Fitting a minibinder to the DNA primase TraC

This site on TraC, a DNA primase from Halomonadaceae, posed an awkward chemical problem. It was crowded with arginines, whose charges need solvent or a partner, yet it also held aromatic and aliphatic side chains that are better buried. An 88-residue helical minibinder had to accommodate both. The structures were predicted and every verdict on binding was computed from their interfaces, so nothing here was measured.

Target sequence, possibly a single domain: MPYDAATTIEAALVDALAARGVAGLAIRADGEVHRFDAPDKRRGNLAGWYVCPTLEVAVFGFWHTGEQQAVTLAGEHDPQAAEQARQAAERARRERLARREQEHAQAAAQARQRWEHGRPPDPGHAYLKAKEVKPYGLRQQGDTLLVPLFFNGALVNLQRIAPDGGKRFLPRARLKDTASLVGRLAGAGRVYLAEGWATAATLHEATGHPVVAAMTANNLATVARTLRQRLPSEVAITVAADNDQNTPGNPGITAAREAAQAIHADLTWPRFPCVGCACSDFNDLARCQQEGGT

Starting binder: MKIEEFLKQIIKHFKKKDIEKNEEFQKVLEKLKEEIAKLLAIYKTLEEVLDEIKELFEEAVEEVDDEEIINLFYKKRPYIIKIAIEAA

This is the structural model for those sequences.
Amino acid sequence: MPYDAATTIEAALVDALAARGVAGLAIRADGEVHRFDAPDKRRGNLAGWYVCPTLEVAVFGFWHTGEQQAVTLAGEHDPQAAEQARQAAERARRERLARREQEHAQAAAQARQRWEHGRPPDPGHAYLKAKEVKPYGLRQQGDTLLVPLFFNGALVNLQRIAPDGGKRFLPRARLKDTASLVGRLAGAGRVYLAEGWATAATLHEATGHPVVAAMTANNLATVARTLRQRLPSEVAITVAADNDQNTPGNPGITAAREAAQAIHADLTWPRFPCVGCACSDFNDLARCQQEGGT
Amino acid sequence: MKIEEFLKQIIKHFKKKDIEKNEEFQKVLEKLKEEIAKLLAIYKTLEEVLDEIKELFEEAVEEVDDEEIINLFYKKRPYIIKIAIEAA
């Protein structure tokens, strides 16, 4: 044997780590970050890290110093090695995206299972009473309300609302570009777009028009574009912003303005008669007006 | 740029008491750190990484279920993207 050389990324990484005083690691070339003790710190420090994004490239480093070093099978300063690393990275990107799609599919199956076993919501549920709205399009599992999130007509996620008002989505489920609907889009002359479900329910009760809840501020612009593309041009769209009056920069109006501008839609937000209050959305406004009458 | 400096800048920008002790917040930060480390292993230009950083942000946020934590990260998304680009 004239020369023994590393033929796997695991072996190359072991050699590079040994040169830095790190020994005894069982390398997992699985594309995930793995932690290990830096040799210049106390045991259990976990300041070292490595990742093998491909089977031809690894990187390791130390969080406490910011130092990192790349390891390749083709060796350093080789133009063919750089091109091989790029091609391997593109394969790893495709595999990562495929895994994310699989995670979304698994979460969507979970959402559908919970939804299918959901019961009619209790109108006396503490969240519904606190928000003073009817449970439009909801189901219930145990003491948790289920708000359905759709992407391309498919149920892909749920917002789960506890009696205390705590709201949780499904982890590793699709959230981007999802929405929930209050009311019916068919035959509508006007549609509102809001961020939260309770705000959408309030607007539906006040106006009789359907309301789409984008479920996060980040979804407002993309959901707005989808609505404009799918609805006849004569159907009016109004973006109903949260007025985050107590938060610098007013992220609710900022996100809603971007969404309205993207499709040339009308923009509105609540104005509060109360002074120094914590109110921000149209649900708050509706309850505030009921209390402040007289 | 050091990844730990990236995390420190993000934490300071949130300006919330004890946010760094919240488990859901730390889970998103750790995912972002790990995914940016993977990105820095491979790409060398700003144009190559911009869309990847945006995708990594979405993946990191999807790791948690708490709406309040998710919304805090979305509120700061432009800042987080900016300093992640500067780290690349």

Each mutant was made from the best design so far, the incumbent, and compared with it. Replacements always refer to the binder.

The first mutant was L40Y/E58K. L40, in helix 3, had grazed the target's Q68, while E58, in helix 4, had rested against target K176 and hydrogen-bonded to N218. The binder bearing this pair was predicted to stick far worse than the incumbent, and it could not be placed reliably. A lysine facing target K176 could have been repelled, although the bulkier tyrosine may also have contributed.

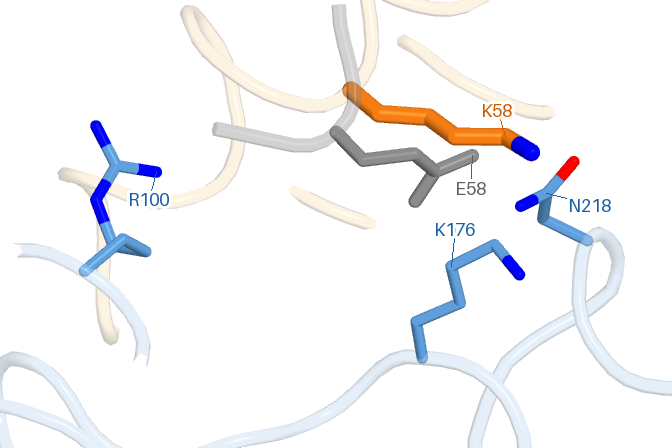
E58K beside target R100, K176 and N218, with the old side chain in gray, the new one in orange and target residues in blue. The close-ups each come from a single predicted structure, whose polar contacts are dashed; only those that persist from model to model count as bonds in the text.

Y74G removed a helix 5 ring that had lain against the target's T216 and N218. In the model, this variant engaged TraC less strongly than the incumbent did. Glycine only brushed N218, and a new salt bridge from binder E58 to target K176 did not compensate. Lost packing was the likely cost, perhaps compounded by glycine's poor helix propensity.

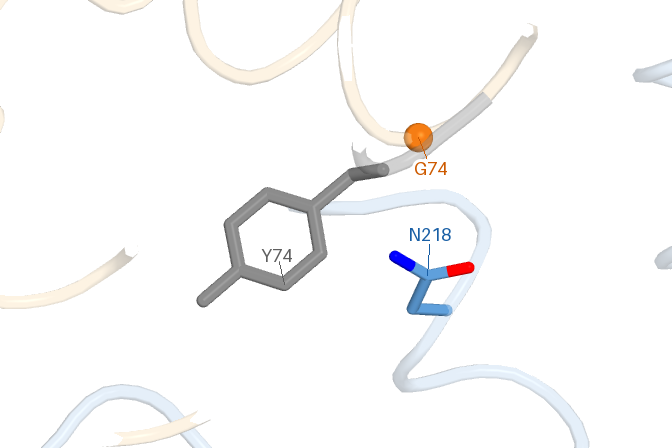
Y74G near target N218, with the old binder superposed on the new pose.

K44N/D65E altered two loops. K44 had no persistent partner, whereas D65 had formed salt bridges with the target's R160 and R168 and a backbone hydrogen bond with F169. The variant showed improved predicted binding and became the incumbent. E65 kept the R160 bridge and the backbone bond, and packed against target R168 and P171, though here without bridging R168. That arginine paired with binder E24, and binder N44 remained free. The extra methylene plausibly let the acid lie better along the target, but the two replacements were never tested separately.

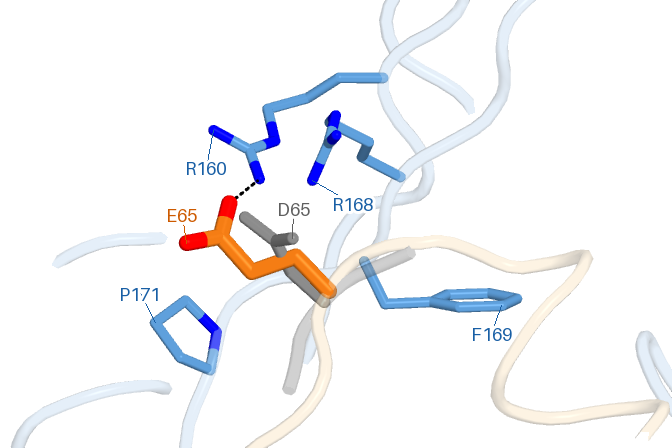
D65E among target R160, R168, F169 and P171.

E55V/E65W exchanged that new glutamate, with its hold on target R160, along with a helix 4 glutamate that had paired with target R93. The binder bearing both was expected to stick far worse than the incumbent. No dependable complex emerged. Trading two arginine partners for hydrophobic groups probably suited this basic surface badly.

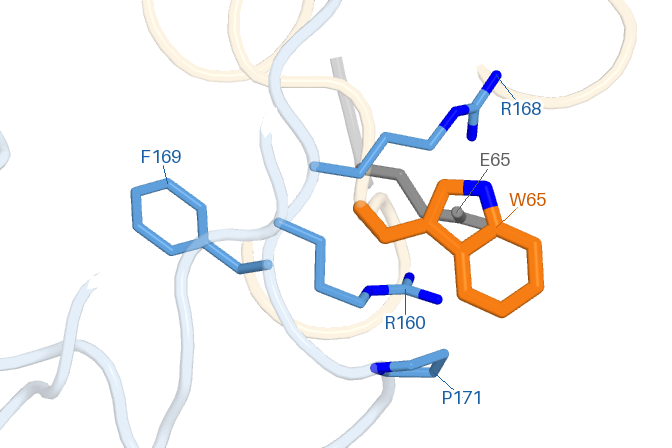
E65W with target R160, R168, F169 and P171.

L40H/D66Q changed two lightly engaged residues: L40 had skimmed the target's V59 and Q68, and the loop residue D66 its K167 and R168. This variant was computed to engage far less strongly than the incumbent, and its placement was uncertain. Such faint contacts did not explain so large a drop, though D66 may have supplied useful charge or L40 may have supported the binder's fold.

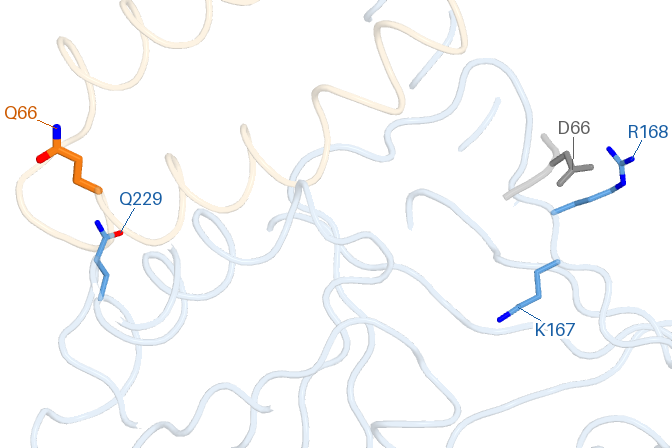
D66Q near target K167, R168 and Q229, with the variant superposed on the earlier pose.

In E35D/E62W, the helix 3 residue E35 had scarcely reached target R96. E62, in helix 4, had made a salt bridge to target R100, a hydrogen bond and packing contact with H104, and a backbone bond to R172. The variant showed greatly reduced predicted binding, with no trustworthy docking geometry. I suspected the swap of a well-connected acid for a bulky indole, but could not clear E35D.

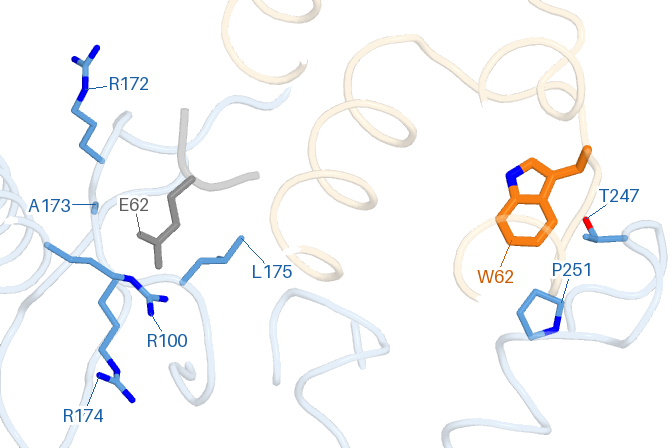
E62W superposed on the earlier pose, near target residues including R100, R172 and L175.

K38Q replaced a helix 3 lysine that had packed against the target's E32 and V33 and formed a salt bridge with the former. The binder bearing it was predicted to stick about as well as the incumbent, which stayed. Glutamine made only glancing contact with target V33, V51 and P53, while binder I42 picked up target R86. The salt bridge was apparently dispensable, or the new packing offset its loss.

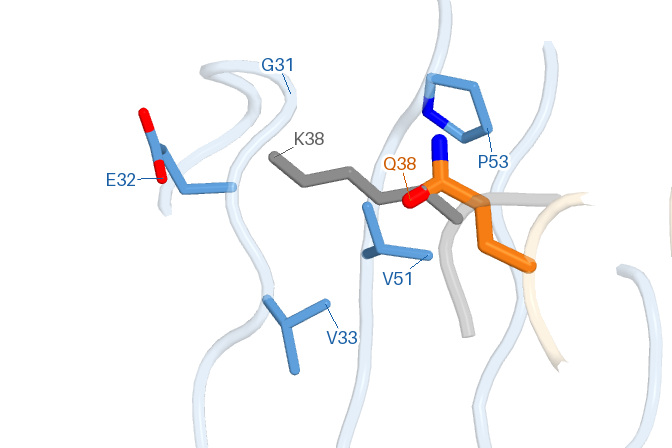
K38Q beside target G31, E32, V33, V51 and P53.

I3K put a charge in helix 1, where isoleucine had leaned on the target's W63. The modelled variant engaged TraC more strongly than the incumbent did and was carried forward. Lysine itself merely grazed target Q68. Elsewhere, binder I11 took up the packing against W63 and binder I42 met target R86, while binder E24 lost its bridge to target R168. The gain belonged to this single replacement, but probably arose indirectly, through a resettling of the helices.

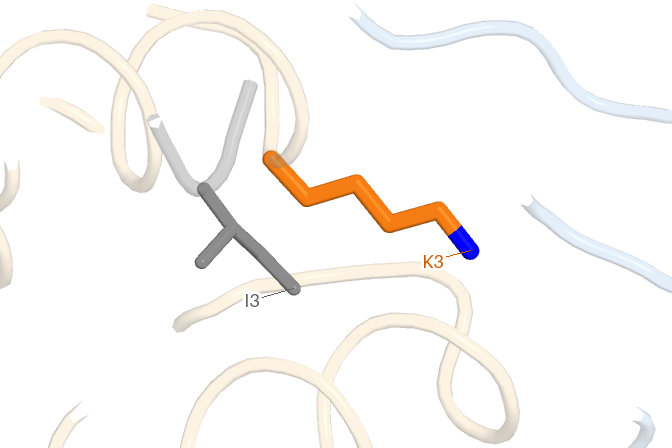
I3K, with the old binder superposed on the new pose and no target residue near enough to draw.

K8Q/A41I changed K8 in helix 1, which had rested on target G66, and A41 in helix 3, which had rested on target V59. The variant showed essentially unchanged predicted binding and was not kept. Q8 hydrogen-bonded to the backbone of target H64, and I41 reached target A85 and A89 as well as V59, but binder K38 lost its bridge to target E32. There seemed to be room for a larger side chain at 41, without any net reward in this pairing.

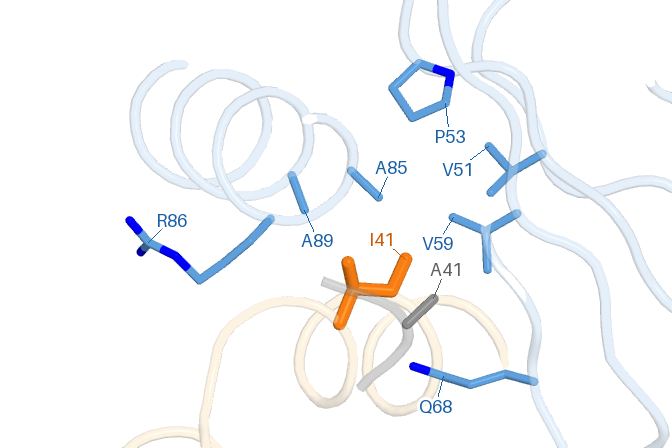
A41I among target residues including V59, A85 and A89.

Next came E65Q/I70W. In the incumbent, E65 now bridged both R160 and R168 of the target, and I70, in helix 5, sat against target F169 and L175. The binder bearing these replacements was computed to stick far worse. Q65 preserved the packing and backbone bond but offered only a hydrogen bond to R160 in place of the salt bridges. W70 lay against target L175 and T216 rather than F169, and binder Y74 lost its contact with T216. Neutralizing the loop, crowding the neighbouring tyrosine, or both could have been responsible.

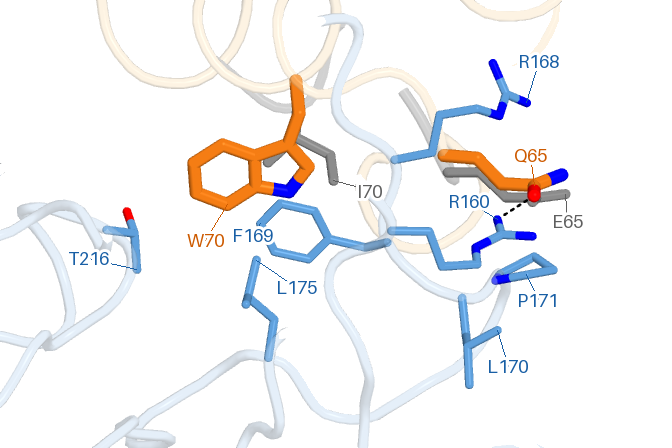
E65Q and I70W with target residues including R160, R168, F169, L175 and T216.

E30H/Y43Q replaced a helix 3 glutamate paired with target R35 and a loop tyrosine lying against target R86 and A89. The variant was predicted to engage less strongly than the incumbent. H30 found no lasting partner, Q43 just reached target V57, and the binder shifted, its I11 and K33 coming away from target W63. Losing the ion pair, the ring or both may have loosened this whole side of the interface.

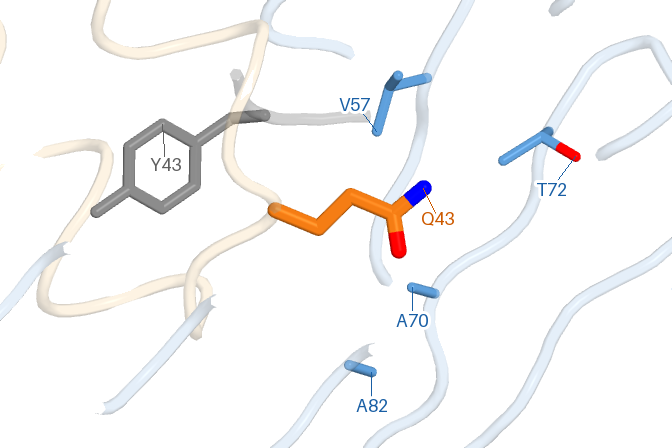
Y43Q near target V57, A70, T72 and A82, with the old binder superposed on the new pose.

E52N neutralized a helix 4 residue that had packed against target R93 and formed a salt bridge with R96. Computed binding was about the same, and the incumbent stood. Asparagine retained the packing without the bridge, and binder L7 gained contact with target W63. This charge was perhaps redundant on a helix carrying several other acids.

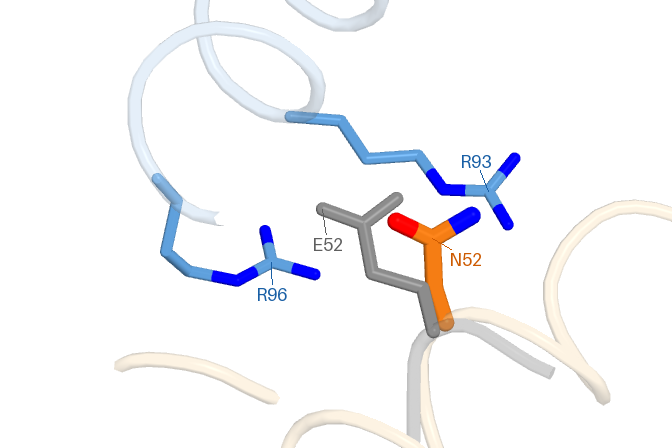
E52N beside target R93 and R96.

E4H/E62M altered E4 in helix 1, which had lain against target Q68, and E62, the partner of target R100, H104 and R172. The binder bearing them was expected to stick far worse than the incumbent. H4 made no sustained contact. M62 packed against all three of the old partners and kept the backbone bond, but lacked the salt bridge and side-chain hydrogen bond. Together with the tryptophan mutant, this suggested that bulk could not substitute for a carboxylate at 62, although both mutants carried a second replacement and this one also lost contacts elsewhere.

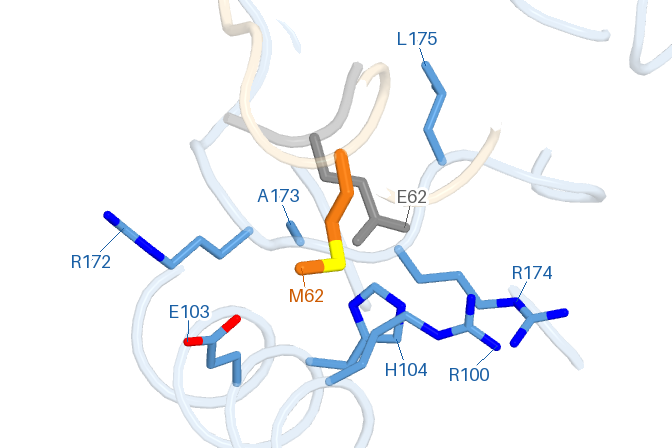
E62M among target residues including R100, H104 and R172.

E58D/P78N shortened the acid resting against target K176 and replaced a helix 5 proline that had no regular contact with TraC. In the prediction, this variant engaged the target more strongly than the incumbent did and succeeded it. D58 formed a salt bridge with K176, and N78 hydrogen-bonded to target N218. The shorter acid may have presented its charge better, consistent with the poor showing of the mutant with lysine there. Removing proline may also have relaxed the helix, so neither replacement could claim the credit alone.

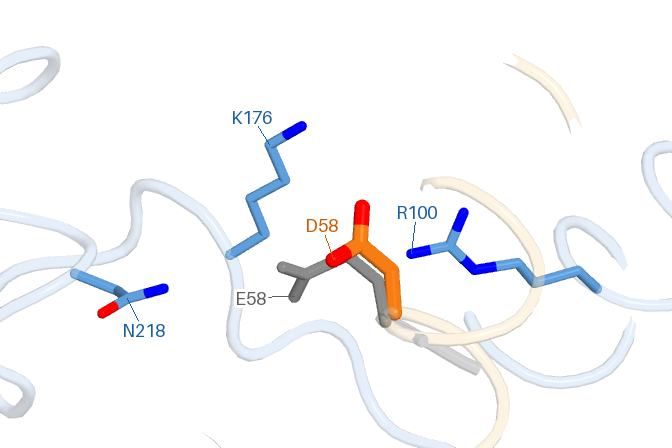
E58D beside target R100, K176 and N218.

The best design overall therefore carried I3K/K44N/E58D/D65E/P78N. It was predicted to bind far better than the starting binder, and its interface was modelled with confidence.

Final binder: MKKEEFLKQIIKHFKKKDIEKNEEFQKVLEKLKEEIAKLLAIYNTLEEVLDEIKELFDEAVEEVEDEEIINLFYKKRNYIIKIAIEAA

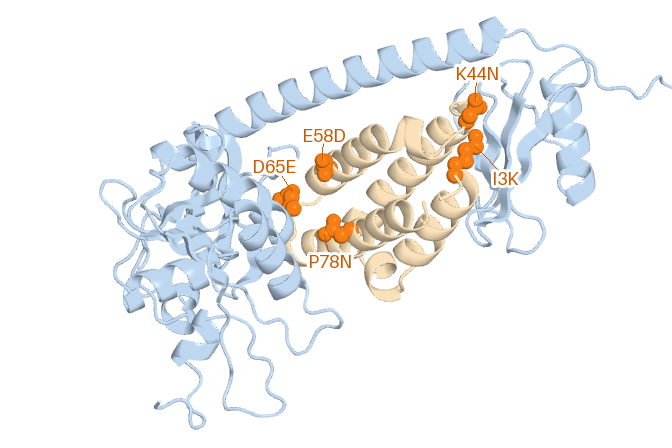
The final complex, with the target in pale blue, the binder in pale orange and the side chains that differ from the start as orange spheres.

The predictions favored a binder that met TraC's basic residues with well-placed acids: aspartate at 58 for target K176, glutamate at 62 for R100 and H104, and glutamate at 65 for R160 and R168. Alongside these they favored fitted packing, with isoleucine at 70 against target F169 and L175, tyrosine at 74 against T216 and N218, and probably tyrosine at 43 against R86. Lysine was preferred to isoleucine at 3, and asparagine at 78 supplied a hydrogen bond, while the charges at 38 and 52 were negotiable. The changes to avoid were stripping the ring from 74 and, on the less certain evidence of paired replacements, reversing the charge at 58, neutralizing 62 or 65, enlarging 70 or disturbing the leucine at 40.